The target is the TetR family transcriptional regulator C-terminal domain-containing protein from Actinomycetes.

Target sequence: MVRTIDAGERRRLLADAVWRLMRWGGLEAASVRSVAAEAGLATGSVRHFFSTQDELHEFAMRELFRIVAERVQRVLAQPPEAFGSTTTADEGRGFSPGQARARVVAVLLETQPMSPEQSELFLVSLQFVSKAMVHPALRPVARETADLLHDTYRQLLEFLVQTGAARADLDIERTAGDLGVVLDGLAMRRLTAPHLLEVEDIRATVTTFVDRLRGDQP

Starting minibinder sequence: MSEVLKFLKMNLSAFLLKFIFILDEELFEDIVKDFTEAIIEFIKNNATKEDIEEFLKFIEKQIKRASPYQKLMKEFLENLYEKVKKVLEER

Folding the sequences together gives this model.
């Protein structure tokens, strides 16, 4: 075919092929051979890029993470007005508490199976985490992903504190841990027992979690 | 805490969210430069010495909390710290 396909273009072709295979057939549907056929590439070309199935699955998880990242960045690029009206002369200076809470909820919901497409994506993520428990080569990617999510939760909570949307004395590290537990539980329940948890129940739970961080007045 | 310090902490915290899952490092460098310049100008025009001192402590706290996976954010914070510190020293 064309010798001038650069590494970035080839990476995108591989990522698309891997995702198409995995969304219908799960993590194990992606092999060097199946990806080559799907991408229209020679098997040797794909094998040159991925020496093992573990490397291919690591690549798949990094690309899945990139998909989530793009969705999160799209939410974060929206101006404060997208998250509700301000009631003060603070327009153009930042986020009101209500706007900050709505923005954080919107970001957190991008990490949840809120649509059939997201469910397919996060089901593959769950399969990867399970495989990483018994495949040491995959543990670093799984650990990195967990740490990046935890870092994200801490940053979102700091934002809530600094906008006045969460109480000033919030234990950010502990709350980030609690948030991770809740979000993991929601995703697991939705993926494995959707009859017990509707998409709107996920939204309500995340919204309530964030709302409760402000604390009550006497 | 002063209204100026609240504004600085809120705006930095909102900006740090942009380091979540950076997708285009070249475009992001311009965004970081623009933010830094805006914050420095705001400090020069509005902040007391005490505001600046407390903001430096806040930045330092964020640097200490940065994980190994937040290298770009840490580099930004270190650069901001030095520039804010220079404003304080020129007072």
């Amino acid at each position: 075919m064309v010798r001038t396909i650069d590494a970035g273009e080839r990476r995108r072709l591989l990522a698309d092929a891997v995702w198409r295979l995995m969304r219908w057939g799960g993590l194990e549907a992606a092999s060097v051979r199946s990806v080559a056929a799907e991408a229209g590439l020679a098997t040797g070309s794909v094998r040159h890029f991925f020496s093992t199935q573990d490397e291919l699955h690591e690549f798949a998880m990094r690309e899945l993470f990139r998909i989530v990242a793009e969705r999160v960045q799209r939410v974060l690029a929206q101006p404060p007005e997208a998250f509700g009206s301000t009631t003060t002369a603070d327009e153009g200076r930042g986020f009101s508490p209500g706007q900050a809470r709505a923005r954080v909820v919107a970001v957190l919901l991008e990490t949840q199976p809120m649509s059939p497409e997201q469910s397919e994506l996060f089901l593959v993520s769950l399969q990867f985490v399970s495989k990483a428990m018994v495949h040491p080569a995959l543990r670093p990617v799984a650990r990195e992903t967990a740490d990046l999510l935890h870092d994200t939760y801490r940053q979102l909570l700091e934002f809530l504190v600094q906008t006045g949307a969460a109480r000033a004395d919030l234990d950010i590290e502990r709350t980030a841990g609690d948030l991770g537990v809740v979000l993991d539980g929601l995703a697991m329940r939705r993926l494995t027992a959707p009859h017990l948890l509707e998409v709107e129940d996920i939204r309500a739970t995340v919204t309530t979690f964030v709302d409760r961080l402000r604390g009550d007045q006497p | 805490m002063s209204e100026v310090l609240k504004f600085l902490k809120m705006n930095l915290s909102a900006f740090l969210l942009k380091f979540i899952f950076i997708l285009d490092e070249e475009l992001f460098e311009d965004i970081v430069k623009d933010f830094t310049e805006a914050i420095i100008e705001f400090i020069k025009n509005n902040a007391t010495k005490e505001d600046i001192e407390e903001f430096l402590k806040f930045i330092e706290k964020q640097i200490k909390r940065a994980s190994p996976y937040q290298k770009l954010m840490k580099e930004f914070l270190e650069n901001l710290y030095e520039k804010v510190k220079k404003v304080l020293e020129e007072r």

All structures and binding changes here are computed predictions, not measurements.

True or false: the F58L+Y69F mutant binds the target less tightly than the starting design does. True, predicted binding is far weaker. Originally, binder F58 in helix 3 rests against target Q162, and binder loop residue Y69 lies against target E144, D147 and L148. The substitutions remove an aromatic ring and a hydroxyl, but the mutant cannot be placed reliably on the target, so the cause is unclear. The starting design remains the incumbent.

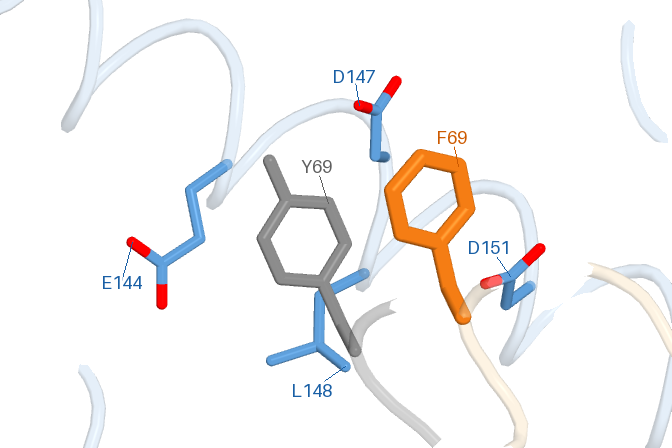
Y69F is shown with the old side chain gray, the new one orange, and target E144, D147, L148 and D151 blue. In every panel, a dashed line is a polar contact in that particular model; the discussion ignores those that don't recur across predictions.

Can I order K9E+F21M without worrying about losing binding? Yes, binding is expected to hold steady. In binder helix 1, position 9 nearly loses touch with target Q162, while M21 keeps the phenylalanine's contacts with target F65, A69 and V72 and adds V68. This hydrophobic patch seems to accept a flexible nonpolar side chain too. With no gain, the incumbent stays.

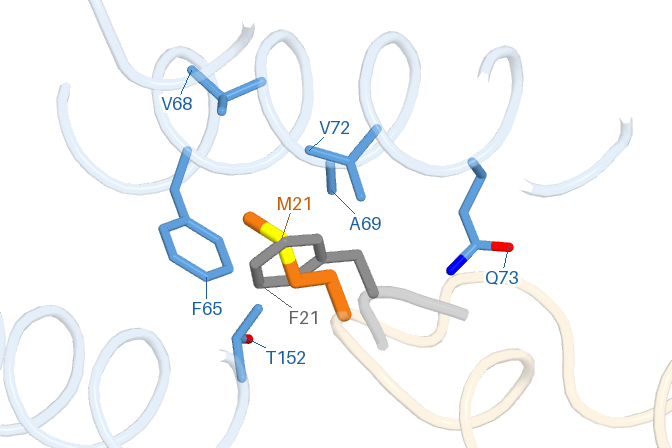
F21M is shown with target F65, V68, A69 and V72.

Could you assess whether M10Q+K18D makes a better or a worse binder? A better one, by prediction, and it becomes the incumbent. Binder K18 only grazes target Q73, whereas D18 makes a backbone hydrogen bond with it and salt bridges with target R93 and R103. Binder position 10 shifts from target T163 to Q162. Reversing a positive charge near two arginines plausibly helps, though neither substitution is tested alone.

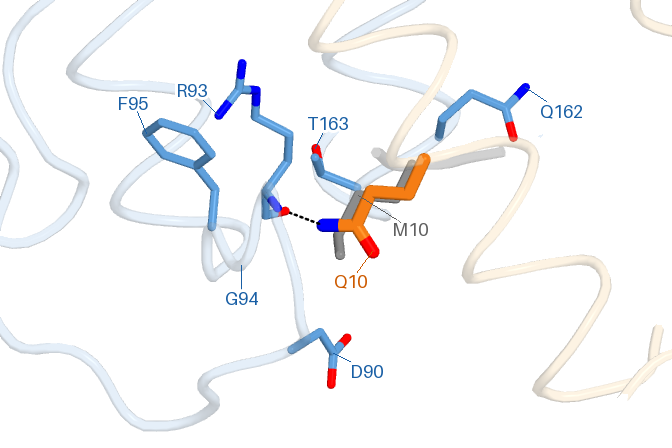
M10Q is shown with target R93, F95, Q162 and T163.

True or false: L17V+Q62R binds less tightly than the incumbent. True, modelled binding falls sharply. Binder L17 nestles among target L76, Q155, L156 and F159, and the shorter valine no longer reaches L76. Binder position 62 gains firmer contact with target E158, but binder K9 and L16 lose contacts, and R65 loses its backbone hydrogen bond with target R154. Valine, also a poorer helix former, may underfill this site.

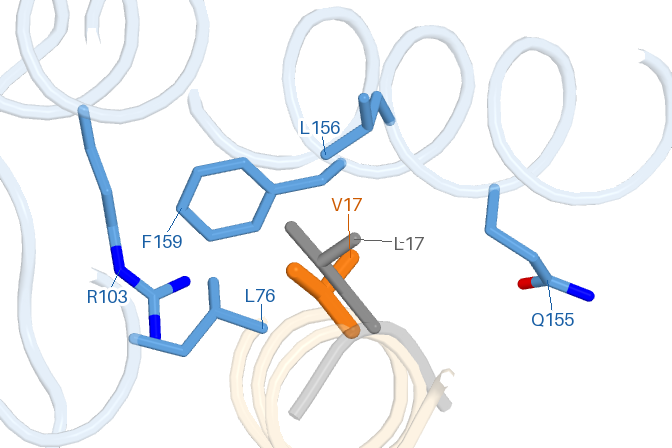
L17V is shown with target L76, Q155, L156 and F159.

Can I order F7I+L23Q without risking binding? No, binding is predicted to drop. Binder position 7 loses a glancing contact with target E91. Binder loop residue L23 leans on target E70 and Q73, whereas Q23 finds no lasting partner, and the backbone hydrogen bond between binder F21 and target Q73 disappears. Either substitution could be responsible.

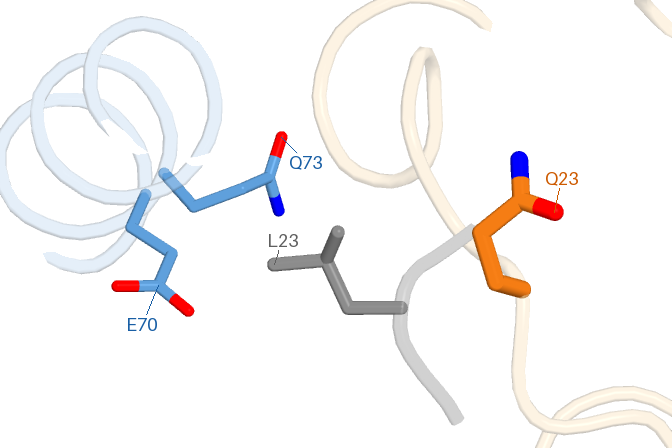
L23Q is shown with target E70 and Q73.

Would you judge S13A+I20M a better or a worse binder? Better in the prediction, so both substitutions join the incumbent. Binder A13 keeps the serine's contact with target Q162 and adds E158. Binder M20 meets target D151, T152 and Q155 just as isoleucine does, while binder F21 trades target F65 for L76. Alanine and methionine both favor helices, so together they may seat helix 1 better.

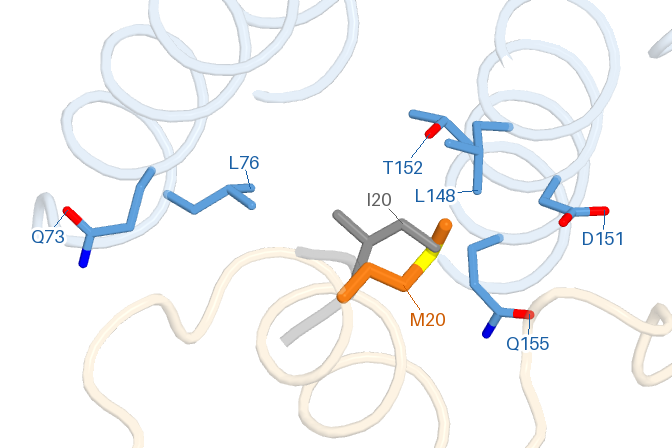
I20M is shown with target D151, T152 and Q155.

True or false: Q62R+R65K+A66L weakens binding relative to the incumbent. True, computed binding is weaker. Where binder Q62 only brushes target E158, R62 forms a salt bridge with it and a hydrogen bond to target Q155. However, binder K65 loses the arginine's salt bridge to that same glutamate, keeping the backbone hydrogen bond with target R154. Binder L66 adds just a faint touch on target Q155. The relocated salt bridge may be a poor replacement for the original.

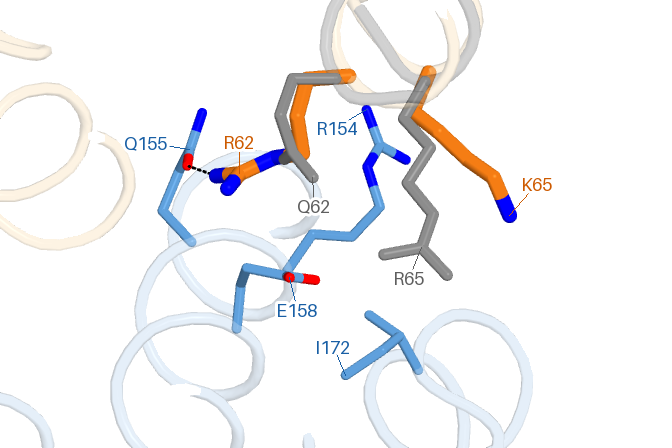
R65K and Q62R are shown with target R154, Q155 and E158.

Can I order L23Q+E25D+F28L and count on keeping binding? Yes, binding is predicted to improve, and this mutant becomes the incumbent. Binder position 23 exchanges firm contact with target E70 for light touches on R66, A69 and E70. Binder positions 25 and 28, in helix 2, have no persistent target contact before or after. The binder's A13 gains a backbone hydrogen bond with target Q155, but the substituted residues' own contacts do not explain the gain. Since L23Q also appears in a losing mutant, the accompanying substitutions seem to matter.

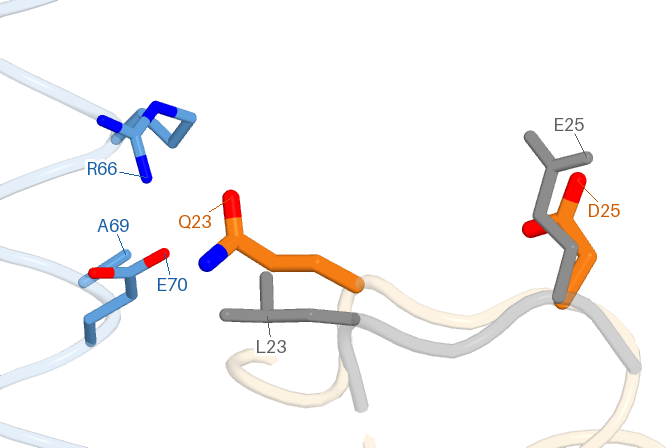
L23Q and E25D are shown with target R66, A69 and E70.

Does A14R+Y69F+Q70F turn this into a better or a worse binder? A far worse one, as modelled. Binder R14 keeps the alanine's contact with target F159 and adds F95, but brings a positive charge close to target R103, probably causing repulsion. Binder F69 loses contact with target L148 and, lacking the hydroxyl, the hydrogen bond that Y69 now makes to target D147. Binder position 70 moves from target D151 to L148. All three substitutions may contribute.

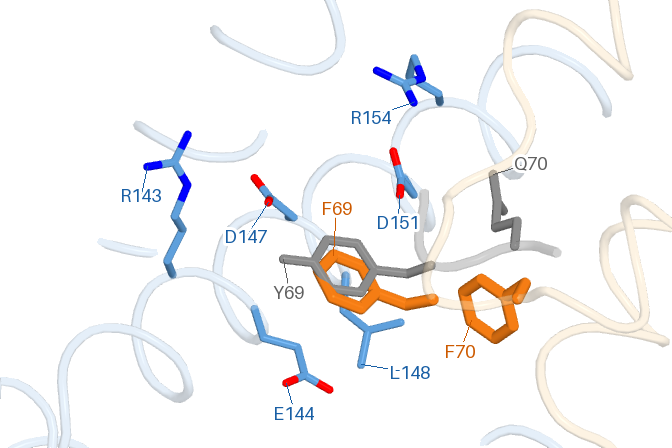
Y69F and Q70F are shown with target E144, D147, L148 and D151.

True or false: L16N+M20A holds the target less tightly than the incumbent does. True, predicted binding declines. Binder L16 presses against target Q155, and binder M20 covers target D151, T152 and Q155. Their replacements merely skim Q155. Binder M73 picks up contact with that glutamine, but binder A13 loses its hydrogen bond there. Even this polar surface seems to favor nonpolar side chains long enough to cover it.

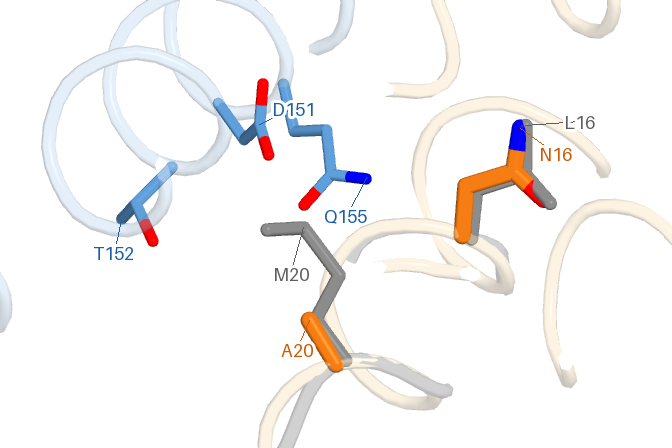
M20A and L16N are shown with target D151, T152 and Q155.

Is K9D+Y69A safe to order without losing binding? No, binding is expected to fall. Binder D9 scarcely reaches target Q162, the lysine's partner. Binder A69 gives up the tyrosine's contacts with target E144, D147 and L148, hydrogen bond included, and only grazes D151. An acid at position 9 is tolerated in K9E+F21M, which makes the missing tyrosine the likelier cause.

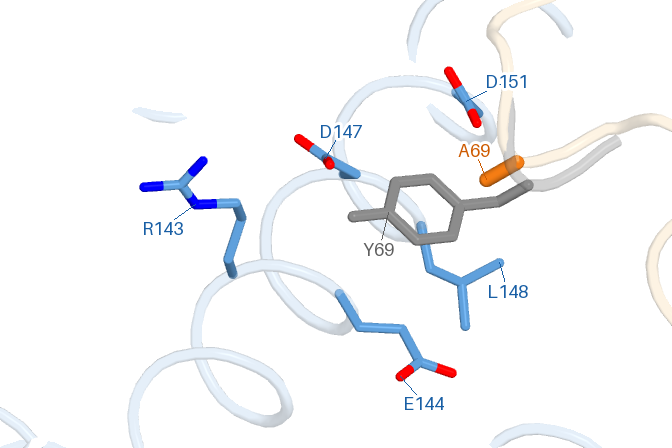
Y69A is shown with target E144, D147, L148 and D151.

Could you tell me whether Q10Y+D18G+Y69H gives a better or a worse binder? A much worse one, according to the prediction. Binder Y10 keeps target T163, trades Q162 for G94, and hydrogen bonds to the backbone of target F95. Binder H69 preserves the tyrosine's contacts. Binder G18, however, forfeits the salt bridge with target R103, and binder A13 and L16 lose interactions with target Q155. Removing that charge while putting a flexible glycine into helix 1 is a plausible cause.

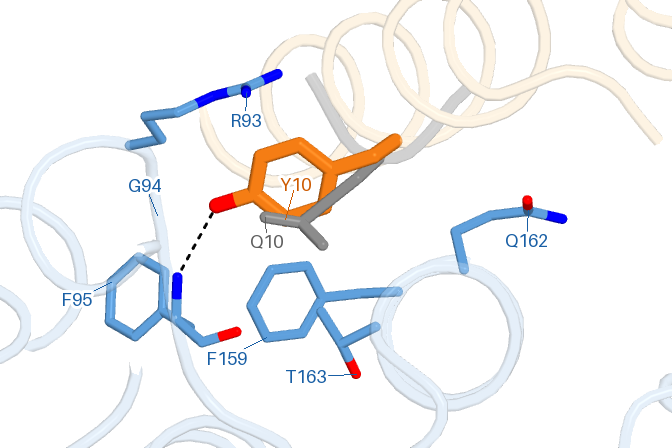
Q10Y is shown with target G94, F95, Q162 and T163.

True or false: the F7A+F58A+Y69F mutant binds less tightly than the incumbent. True, modelled binding weakens. Binder A7 loses a faint touch on target R93, and binder A58 loses the ring's contacts with target E158 and Q162. Binder F69 again lacks the target L148 contact and D147 hydrogen bond. Binder Q62 gains a hydrogen bond to target E158, while binder A13 loses its own with target Q155. The smaller side chains probably leave too much surface uncovered.

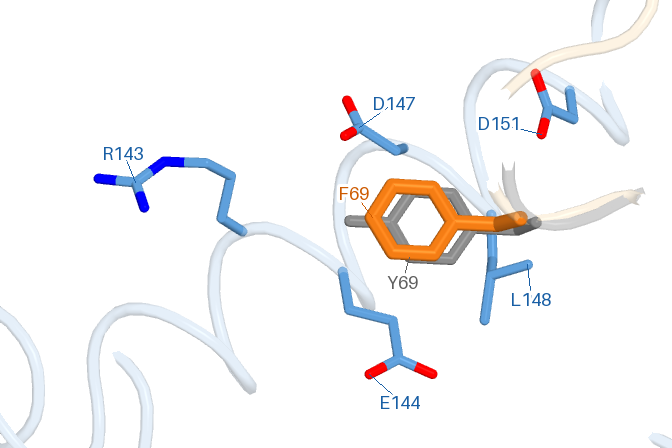
Y69F is shown with target R143, E144, D147 and L148.

Can I order F21Y+F58H+Q62V without fear of weaker binding? No, a loss is predicted. Binder Y21 retains contact with target A69, V72, Q73, L76 and T152 and adds a hydrogen bond to T152. Binder H58 only brushes the phenylalanine's partners, target E158 and Q162, and binder V62 loses light contacts with target Q155 and E158. Looser helix 3 packing, or the cost of burying a hydroxyl, may outweigh the new bond.

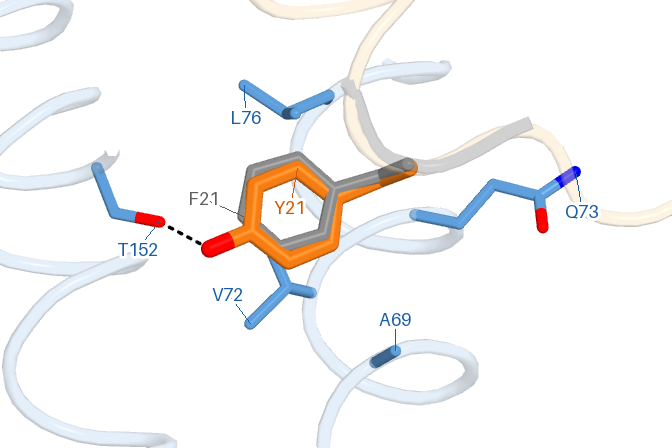
F21Y is shown with target A69, V72, Q73, L76 and T152.

Would K9Y+A14L+L16Q make the binder better or worse? Worse, as computed. Binder positions 9, 14 and 16 still meet target Q162, F159 and Q155 respectively, and binder L14 adds target F95. The contacts do not explain the decline.

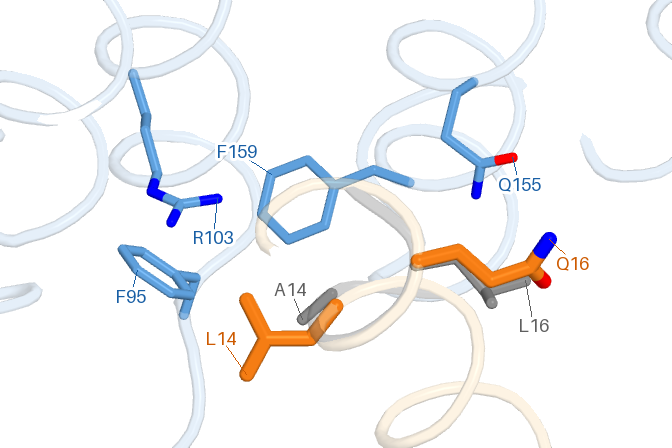
A14L and L16Q are shown with target F95, R103, Q155 and F159.

The best design overall is the incumbent combining M10Q+K18D, S13A+I20M and L23Q+E25D+F28L. It is predicted to bind far better than the starting design, with a confidently modelled interface.

Final sequence: MSEVLKFLKQNLAAFLLDFMFIQDDELLEDIVKDFTEAIIEFIKNNATKEDIEEFLKFIEKQIKRASPYQKLMKEFLENLYEKVKKVLEER

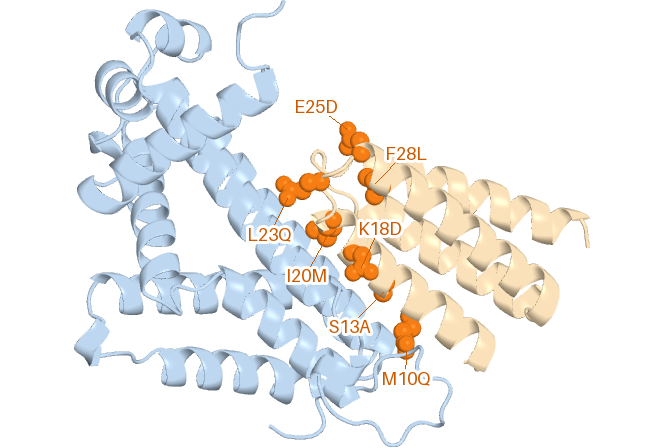
The final complex is shown with the target pale blue, the binder pale orange, and side chains that differ from the start as orange spheres.

The predictions favor an interface carried by binder helix 1, although every mutant combines substitutions, so individual preferences are inferred. That helix does best with leucine at 17 against target L76, L156 and F159, a large nonpolar residue at 21 against target A69 and V72, and leucine at 16 and methionine at 20 over target Q155. Alanines suit binder positions 13 and 14, glutamine suits 10, and aspartate at 18 complements target R103.

Beyond that helix, the predictions favor binder F58 against target E158 and Q162, and binder R65 paired with target E158. In the binder's loop, S67 and Q70 meet target D151, and Y69 offers target D147 both a ring and a hydrogen bond. They disfavor positive charge near target R103, glycine at binder position 18, and smaller side chains at binder positions 16, 17, 20, 58 and 69, even when new contacts appear elsewhere.